# Shaping a nanobody against a DUF1844 protein

The target is a DUF1844 domain-containing protein from Desulfovibrionales. The site combines a largely hydrophobic helical surface, edged with charged residues, and neighbouring proline-containing loops.

Target sequence: MTDEGKSGCGCGGARGDATPQMPQVTFSTFILSLASSALVQLGEVPDPDTGRISENLLMGKHTIDVLTMLQDKTRACIDDDERRLLDGILYELRMKYVVKAK

Starting nanobody: EVQLVESGGGVVQPGGSLRLSCAASGFTISFDPLYWYRQAAGIERELIASISPAGSTYYVDSVKGRFTISRDNSENTMYLQMNSLRAEDTGLYYCAALLYDEEEGRFSLYWGQGTLVTVSS

Predicted complex (target, then binder):
């Protein structure tokens, strides 16, 4: 939990409740999507575009760096659940990257 | 609770058609890569079709042009339309999704229980 309070970050915004028809894009769904891409790039699951398990460690590292940048930029305004999720994602991806990079 | 449930399998003659469904609960399919696998007797599961979150699709050569993967986000369901079925298409068909398991703190492939397709010649 950050104690920067409400200053410096415009991450929130109360809008009226969205209708439930379409899946909502939230911070959590966005970072989960990036993490899924990293796992494809690290060769942990088949690439849905090629059907192959293949490693692109350069792209995998790049996607981890994107998530790291998001962690840094959002530190002041994400809630505890979002922070816990992002921390867990980065821990898993970094461990898998290290194993793959040998 | 996360679940994937396949349905629509059955017995069909060569040249026939079947439509498989993969109903998801406990998560929203629109943001995840989704996969169809096939397992013939005595063989390991093989990926046969996939769809990315952006809607890009992939098919193995043996089913390309005959099978169509699709996703209906409003019903939270993925489909596999199988046309021009052949004896070699016989097998157990699984759907799979790559999901974050909050209890384990890791991503895992989640699998359905499978639906059997038999193409009798």
């Amino acid at each position: 939990m950050t104690d920067e309070g409400k200053s410096g970050c415009g991450c929130g915004g109360a809008r009226g409740d969205a209708t439930p028809q379409m899946p909502q894009v939230t911070f959590s769904t966005f970072i989960l999507s990036l993490a899924s891409s990293a796992l494809v790039q690290l060769g942990e699951v088949p690439d849905p575009d090629t059907g192959r398990i293949s490693e692109n460690l350069l792209m995998g590292k790049h996607t981890i760096d994107v998530l790291t940048m998001l962690q840094d930029k959002t530190r002041a305004c994400i809630d505890d659940d979002e922070r816990r999720l992002l921390d867990g994602i980065l821990y898993e991806l970094r461990m898998k990257y290290v194993v793959k990079a040998k | 609770e996360v679940q994937l449930v396949e349905s629509g399998g059955g017995v069909v003659q060569p040249g026939g058609s079947l439509r498989l469904s993969c109903a998801a609960s406990g998560f929203t399919i629109s943001f995840d890569p989704l996969y169809w696998y096939r397992q013939a007797a005595g063989i390991e599961r093989e990926l046969i079709a996939s769809i990315s979150p952006a809607g890009s699709t992939y098919y193995v050569d043996s089913v390309k042009g005959r099978f169509t993967i699709s996703r209906d986000n409003s019903e939270n369901t993925m489909y596999l339309q199988m046309n021009s079925l052949r004896a070699e298409d016989t097998g157990l068909y699984y759907c799979a999704a790559l999901l974050y398991d909050e209890e384990e703190g890791r991503f895992s492939l989640y699998w359905g229980q499978g639906t059997l397709v038999t193409v009798s010649s």

All complexes here are computer models, so every binding outcome is a prediction rather than a measurement. Numbering runs sequentially along each chain, without an antibody scheme.

At the start, the nanobody's CDR2 and part of CDR1 hold the target loop from V45 to G51, while CDR3 lies across the helices around target L39 and E92. Each mutant is compared with the parent sequence, meaning the best design so far.

## CDR2 and the proline loop

With S50→Y in CDR2, the modelled interface deteriorates sharply. The parent's serine sits against target P48 and hydrogen bonds to its backbone, whereas the mutant cannot be placed reliably. A tyrosine ring is probably too large for such a close approach, and the serine stays.

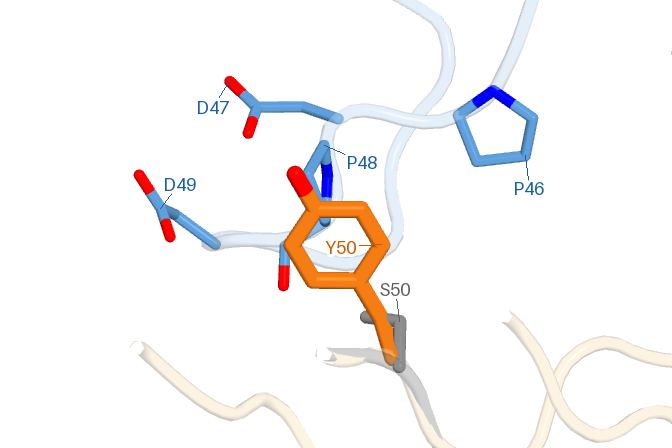
S50→Y overlaid on the parent pose near target P46 to D49, with the old side chain gray, the new one orange and target residues blue. Here and below, any dashes link polar atoms that lie close in one sampled model; some don't hold up in repeat predictions, and the text doesn't count them.

Combining P33→G, S52→T and R106→K leaves the interface essentially unchanged. Glycine gives up target S36 and only grazes P48, threonine adds target D49 to its P48 contact, and lysine meets target E92 as arginine did. Small losses and gains may cancel, and the parent sequence stands.

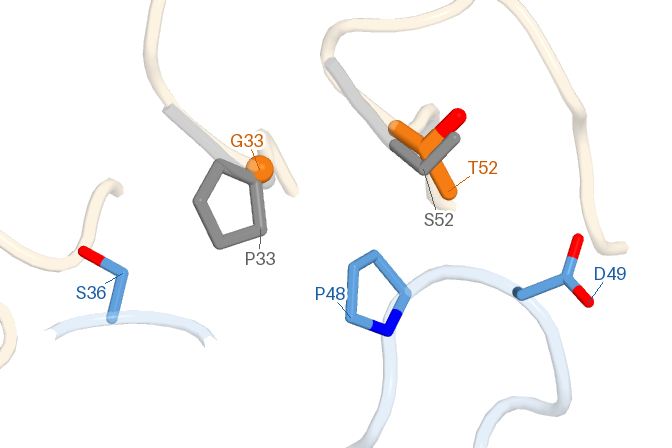
S52→T and P33→G beside target S36, P48 and D49.

## The helical face and the adjoining loop

P33→L, Y100→R and F107→T together improve the modelled interface greatly. Leucine keeps proline's contacts with target S36 and P48. Arginine loses target L85 but forms a salt bridge with E92 and a hydrogen bond to the G88 backbone. Threonine covers less hydrophobic surface than phenylalanine, yet adds hydrogen bonds to target E92 and K96. Elsewhere, binder S56 now bonds to target D49.

The added polar pairing may explain the gain, though no single mutation can be credited. All three enter the parent sequence.

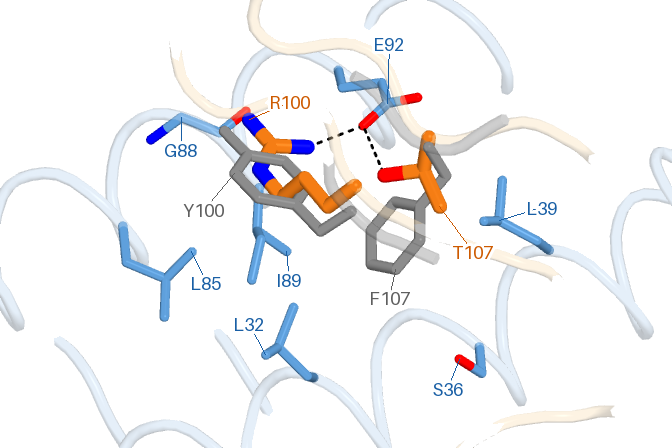
F107→T and Y100→R among target L32, L39, G88, I89 and E92.

The interface deteriorates under L99→G, D101→S and T107→L, which are set aside. Binder positions 99 and 101 have no stable target contact before or after, while leucine rests on target L39 and E92 without threonine's hydrogen bonds. The nanobody also shifts, and its F31 leaves target P23 and T29. Changes to residues that support CDR3 could be responsible.

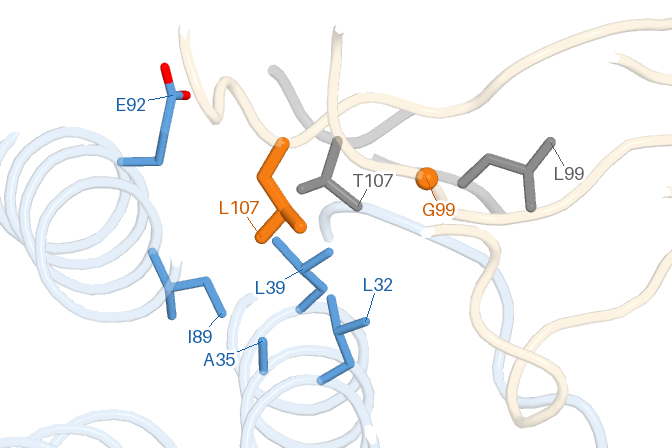
T107→L and L99→G, with target A35, L39 and E92.

S50→V, Y58→S and L98→G cause a severe deterioration, with no dependable pose. Valine cannot reproduce serine's hydrogen bond to target P48, serine lacks the ring that covered target D49 to G51, and glycine removes the side chain lying against target S36, L39 and V45. Any of these losses could matter, and none of the mutations is kept.

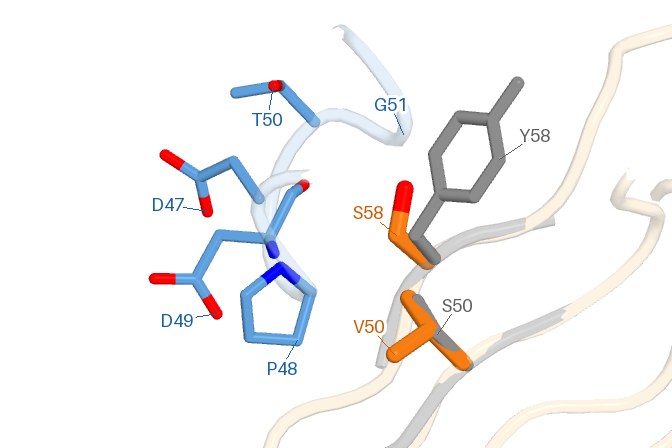
Y58→S and S50→V superimposed on the parent pose along target D47 to G51.

When D32→A, T107→L and S108→G come together, the modelled interface improves. Leucine reaches target A35 and L93 as well as L39, and retains a backbone hydrogen bond to E92, a plausible fit for this nonpolar patch. Binder position 32 still has no steady contact, and the new glycine just brushes target L39. Binder R100 loses target L32, I89 and its hydrogen bond to G88.

The same leucine appeared in a poorer mutant above, so its companions seem to matter. This combination becomes the parent sequence.

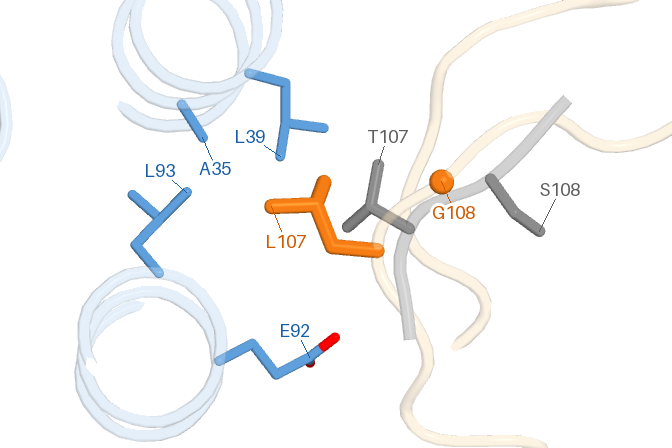
T107→L and S108→G next to target A35, L39, E92 and L93.

A large deterioration follows L33→S, T57→W and Y58→N, and the mutant finds no convincing placement. In the parent, binder L33 touches target S36 and P48, T57 skims P48, and Y58 covers target D49 to G51. Shrinking the packing residues while adding a bulky tryptophan probably spoils the fit around the loop, so the parent is retained.

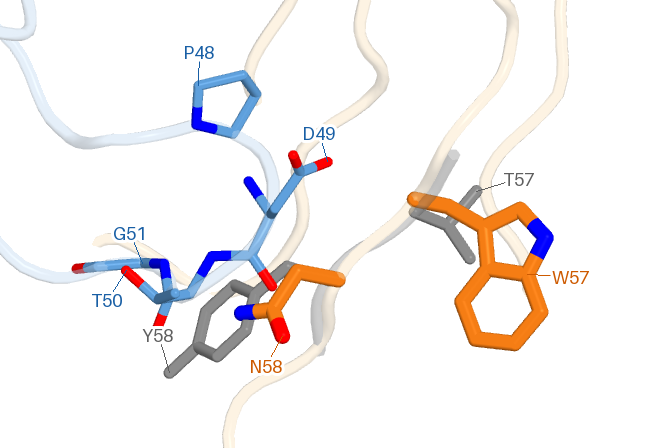
Y58→N and T57→W laid onto the parent pose at target P48 to G51.

L33→Y alone makes no appreciable difference and is not adopted. Tyrosine keeps target S36 and P48 and extends to V40, while binder Y58 loses target D49. There appears to be room for a ring here, with no net benefit.

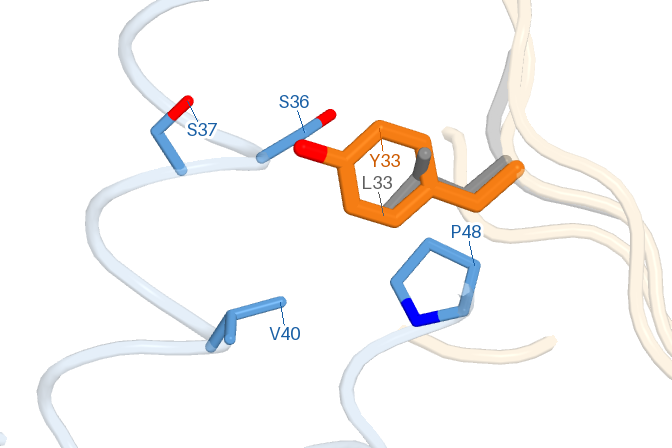
L33→Y beside target S36, S37, V40 and P48.

## CDR3 along the helices

The modelled interface holds level with R100→Y, G105→R and L107→F, so the parent remains. Tyrosine trades the salt bridge to target E92 for contact with L32, L85 and I89. The new arginine hydrogen bonds to the backbone of target R84, and phenylalanine picks up target L32 but loses L93. A neutral total like this can conceal opposing effects.

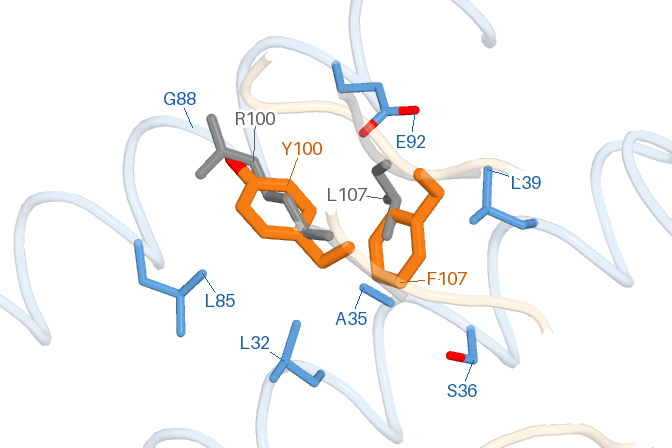
L107→F and R100→Y with target L32, A35, L39, L85 and E92.

F31→H, L107→K and L109→F make the interface deteriorate badly, leaving no trustworthy pose. The original residues lie against target P23 to V25 and T29, the patch around target L39, and target V45, respectively. Burying a lysine charge in that patch is one likely cost, although either new ring could also contribute. All are discarded.

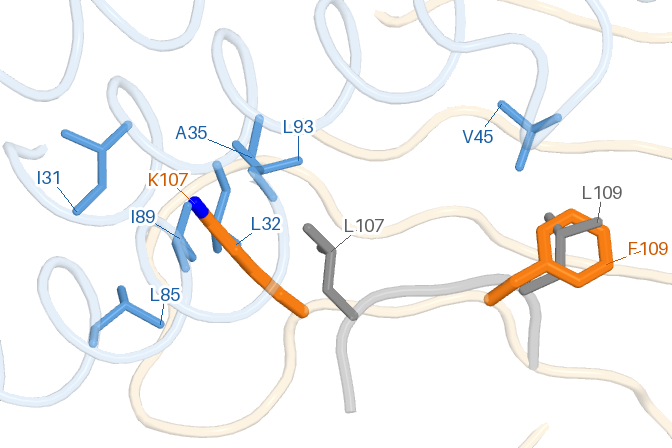
L107→K and L109→F overlaid on the parent pose near target L32, A35, V45 and L93.

On its own, R100→Y improves the modelled interface and joins the parent sequence. The restored tyrosine gives up the salt bridge with target E92 and lies across L85, G88 and I89, where the target's glycine plausibly leaves space for a flat ring. Binder E102 gains a salt bridge with target R84, and binder L107 gains a backbone hydrogen bond to target K96.

This isolates tyrosine as preferable in the current background. It also suggests that G105→R, L107→F or both offset its benefit earlier.

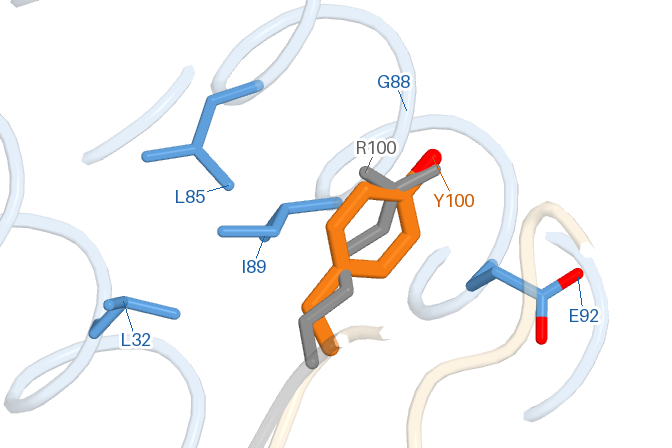
R100→Y against target L32, L85, G88, I89 and E92.

L109→W produces a steep deterioration and is dropped. Leucine rests against target V45, whereas the tryptophan mutant has no reliable placement. The likely problem is bulk, which would also fit the earlier mutant carrying phenylalanine here.

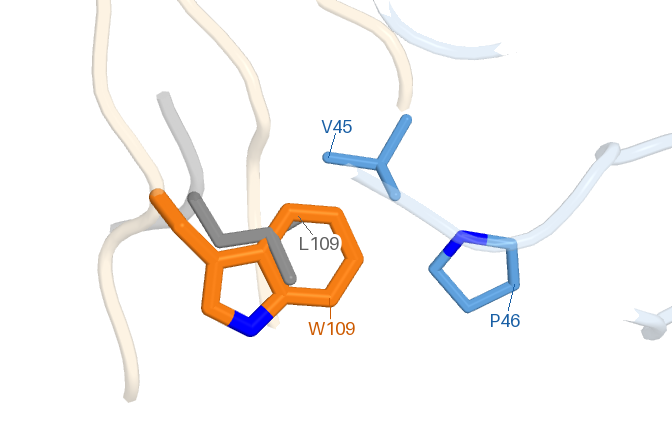
L109→W beside target V45 and P46.

## Around target P48 and D49

With S52→M, S56→G and G105→V, the modelled interface deteriorates and the parent stays. Methionine touches target D49 as well as P48, and valine only skirts target Y91 and E92. Glycine removes the hydrogen bond to target D49, which is the most visible loss, although its effect is not isolated.

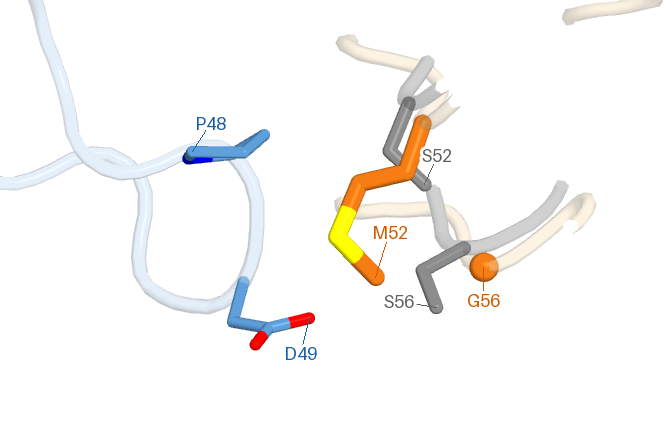
S52→M and S56→G at target P48 and D49.

The deterioration is large for L33→K, S56→P and Y58→D, which are also rejected. Lysine hydrogen bonds to target S36, but proline loses the bond to target D49, and aspartate puts a negative charge beside that same acidic residue. The nanobody moves, and its Y35 and S50 lose their bonds to the target backbone. Charge repulsion and lost aromatic packing are plausible causes.

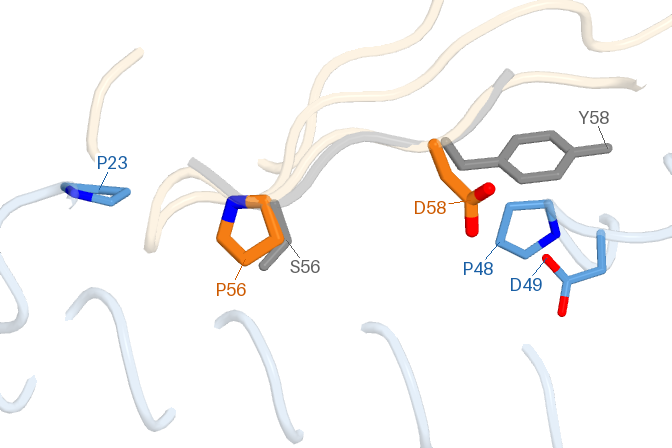
Y58→D and S56→P near target P23, P48 and D49, with the parent laid onto the mutant's pose.

Little changes in the modelled interface after L33→P, L99→G and G105→R, and none is carried forward. Proline meets target S36 and P48 just as leucine does, binder position 99 remains without a steady partner, and arginine only grazes target E92. These positions seem fairly tolerant in this background.

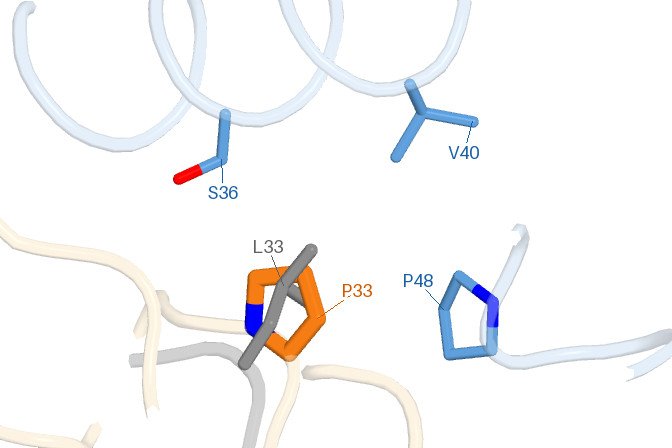
L33→P with target S36, V40 and P48.

## Across the loop and helices

S30→D, Y35→R and L98→V bring a major deterioration, with no credible pose, and are not kept. Binder S30 has only a glancing contact with target P23, but Y35 both covers target P46 and hydrogen bonds to its backbone. Binder L98 spans target S36, L39 and V45. Replacing the ring with a flexible charge while shortening the leucine probably disrupts this junction.

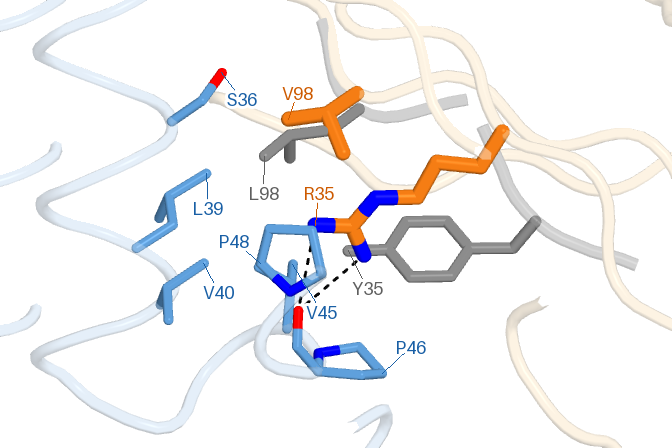
Y35→R and L98→V among target S36, L39, V45, P46 and P48.

The interface also deteriorates heavily with S52→V, Y100→L and L107→R, leaving the parent in place. The original side chains meet target P48, the L85 to I89 patch, and L39, E92 and L93, respectively; the mutant cannot be positioned with confidence. As with lysine, a charge at binder position 107 may be unwelcome despite the nearby target E92, but neither substitution is tested alone.

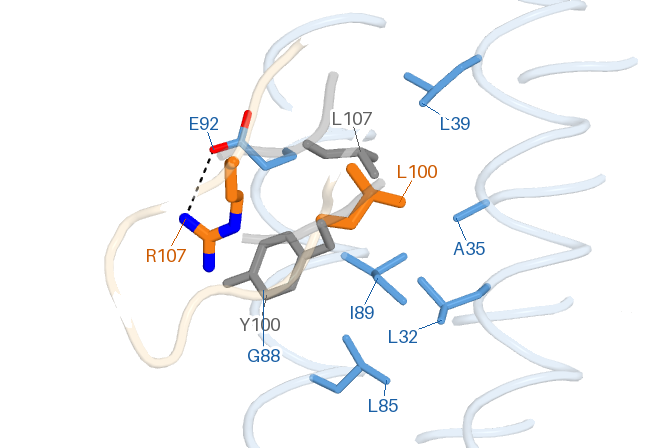
L107→R and Y100→L superimposed on the parent pose near target L39, L85, I89 and E92.

Under Y58→S, L98→I and G105→Y, the modelled interface deteriorates, so these are left out. Serine finds a hydrogen bond to the target P48 backbone but uncovers T50 and G51. Isoleucine keeps leucine's partners, and the new tyrosine hardly reaches target E92. Reduced loop coverage may be the cost, along with the lost bond between binder L107 and target K96.

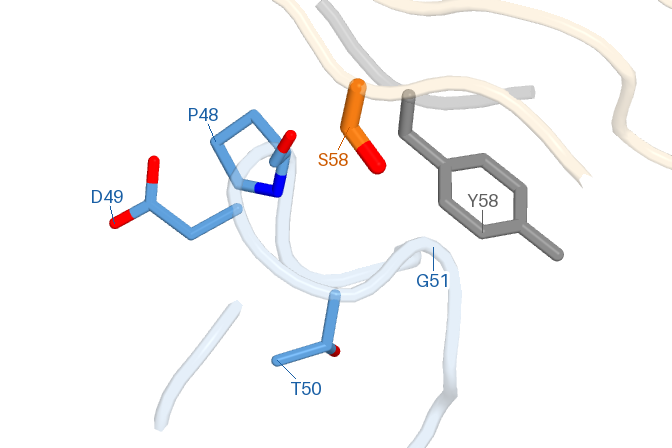
Y58→S along target P48, D49, T50 and G51.

S30→D, Y35→F and Y100→F make the interface deteriorate and are not retained. Aspartate settles against target P23, and both phenylalanines preserve the tyrosines' packing partners. However, binder position 35 loses its hydrogen bond to the target P46 backbone, and binder S50 loses its packing against P48. The missing hydroxyl at position 35 is the most plausible explanation.

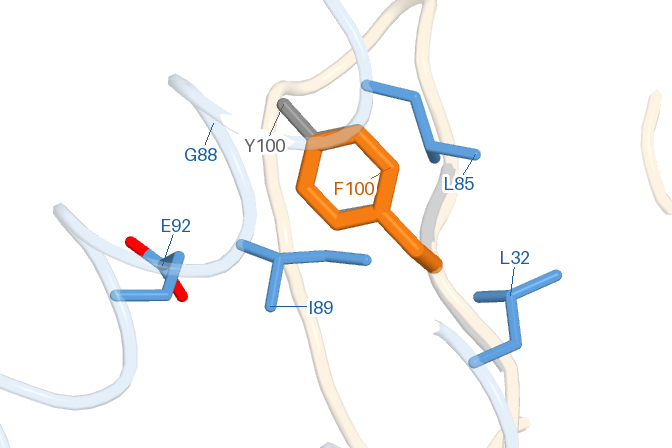
Y100→F beside target L32, L85, G88, I89 and E92.

## What this target wants from a binder

The best design overall is the parent sequence established by the lone R100→Y mutation. It differs from the start by D32→A, P33→L, F107→L and S108→G, and its modelled interface is greatly improved and confidently predicted.

Final nanobody: EVQLVESGGGVVQPGGSLRLSCAASGFTISFALLYWYRQAAGIERELIASISPAGSTYYVDSVKGRFTISRDNSENTMYLQMNSLRAEDTGLYYCAALLYDEEEGRLGLYWGQGTLVTVSS

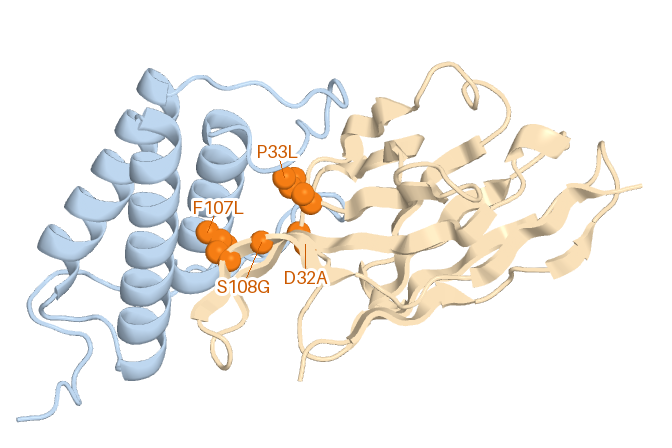
The whole final complex, with the target pale blue, the binder pale orange and side chains that differ from the start shown as orange spheres.

Around the target's proline loop, the predictions favor well-placed hydroxyl groups and aromatic cover. Binder Y35 and a small S50 bond to the backbone of target P46 and P48, binder S56 pairs with target D49, and binder Y58 lies over D49 to G51. Binder position 33 accommodates leucine, proline or tyrosine.

On and beside the helices, they favor hydrophobic side chains of the right size: leucines at binder positions 98, 107 and 109 around target L39 and V45, and tyrosine at 100 over target L85, G88 and I89. Backbone hydrogen bonds from binder L107 and a salt bridge from binder E102 to target R84 complete this surface.

The clearest things to avoid are bulky rings at binder positions 50 and 109. With less certainty, because the mutations come in groups, the predictions also disfavor a positive charge at 107, a small or acidic residue at 58, a shortened side chain at 98, and loss of the hydroxyl at 35 or 56.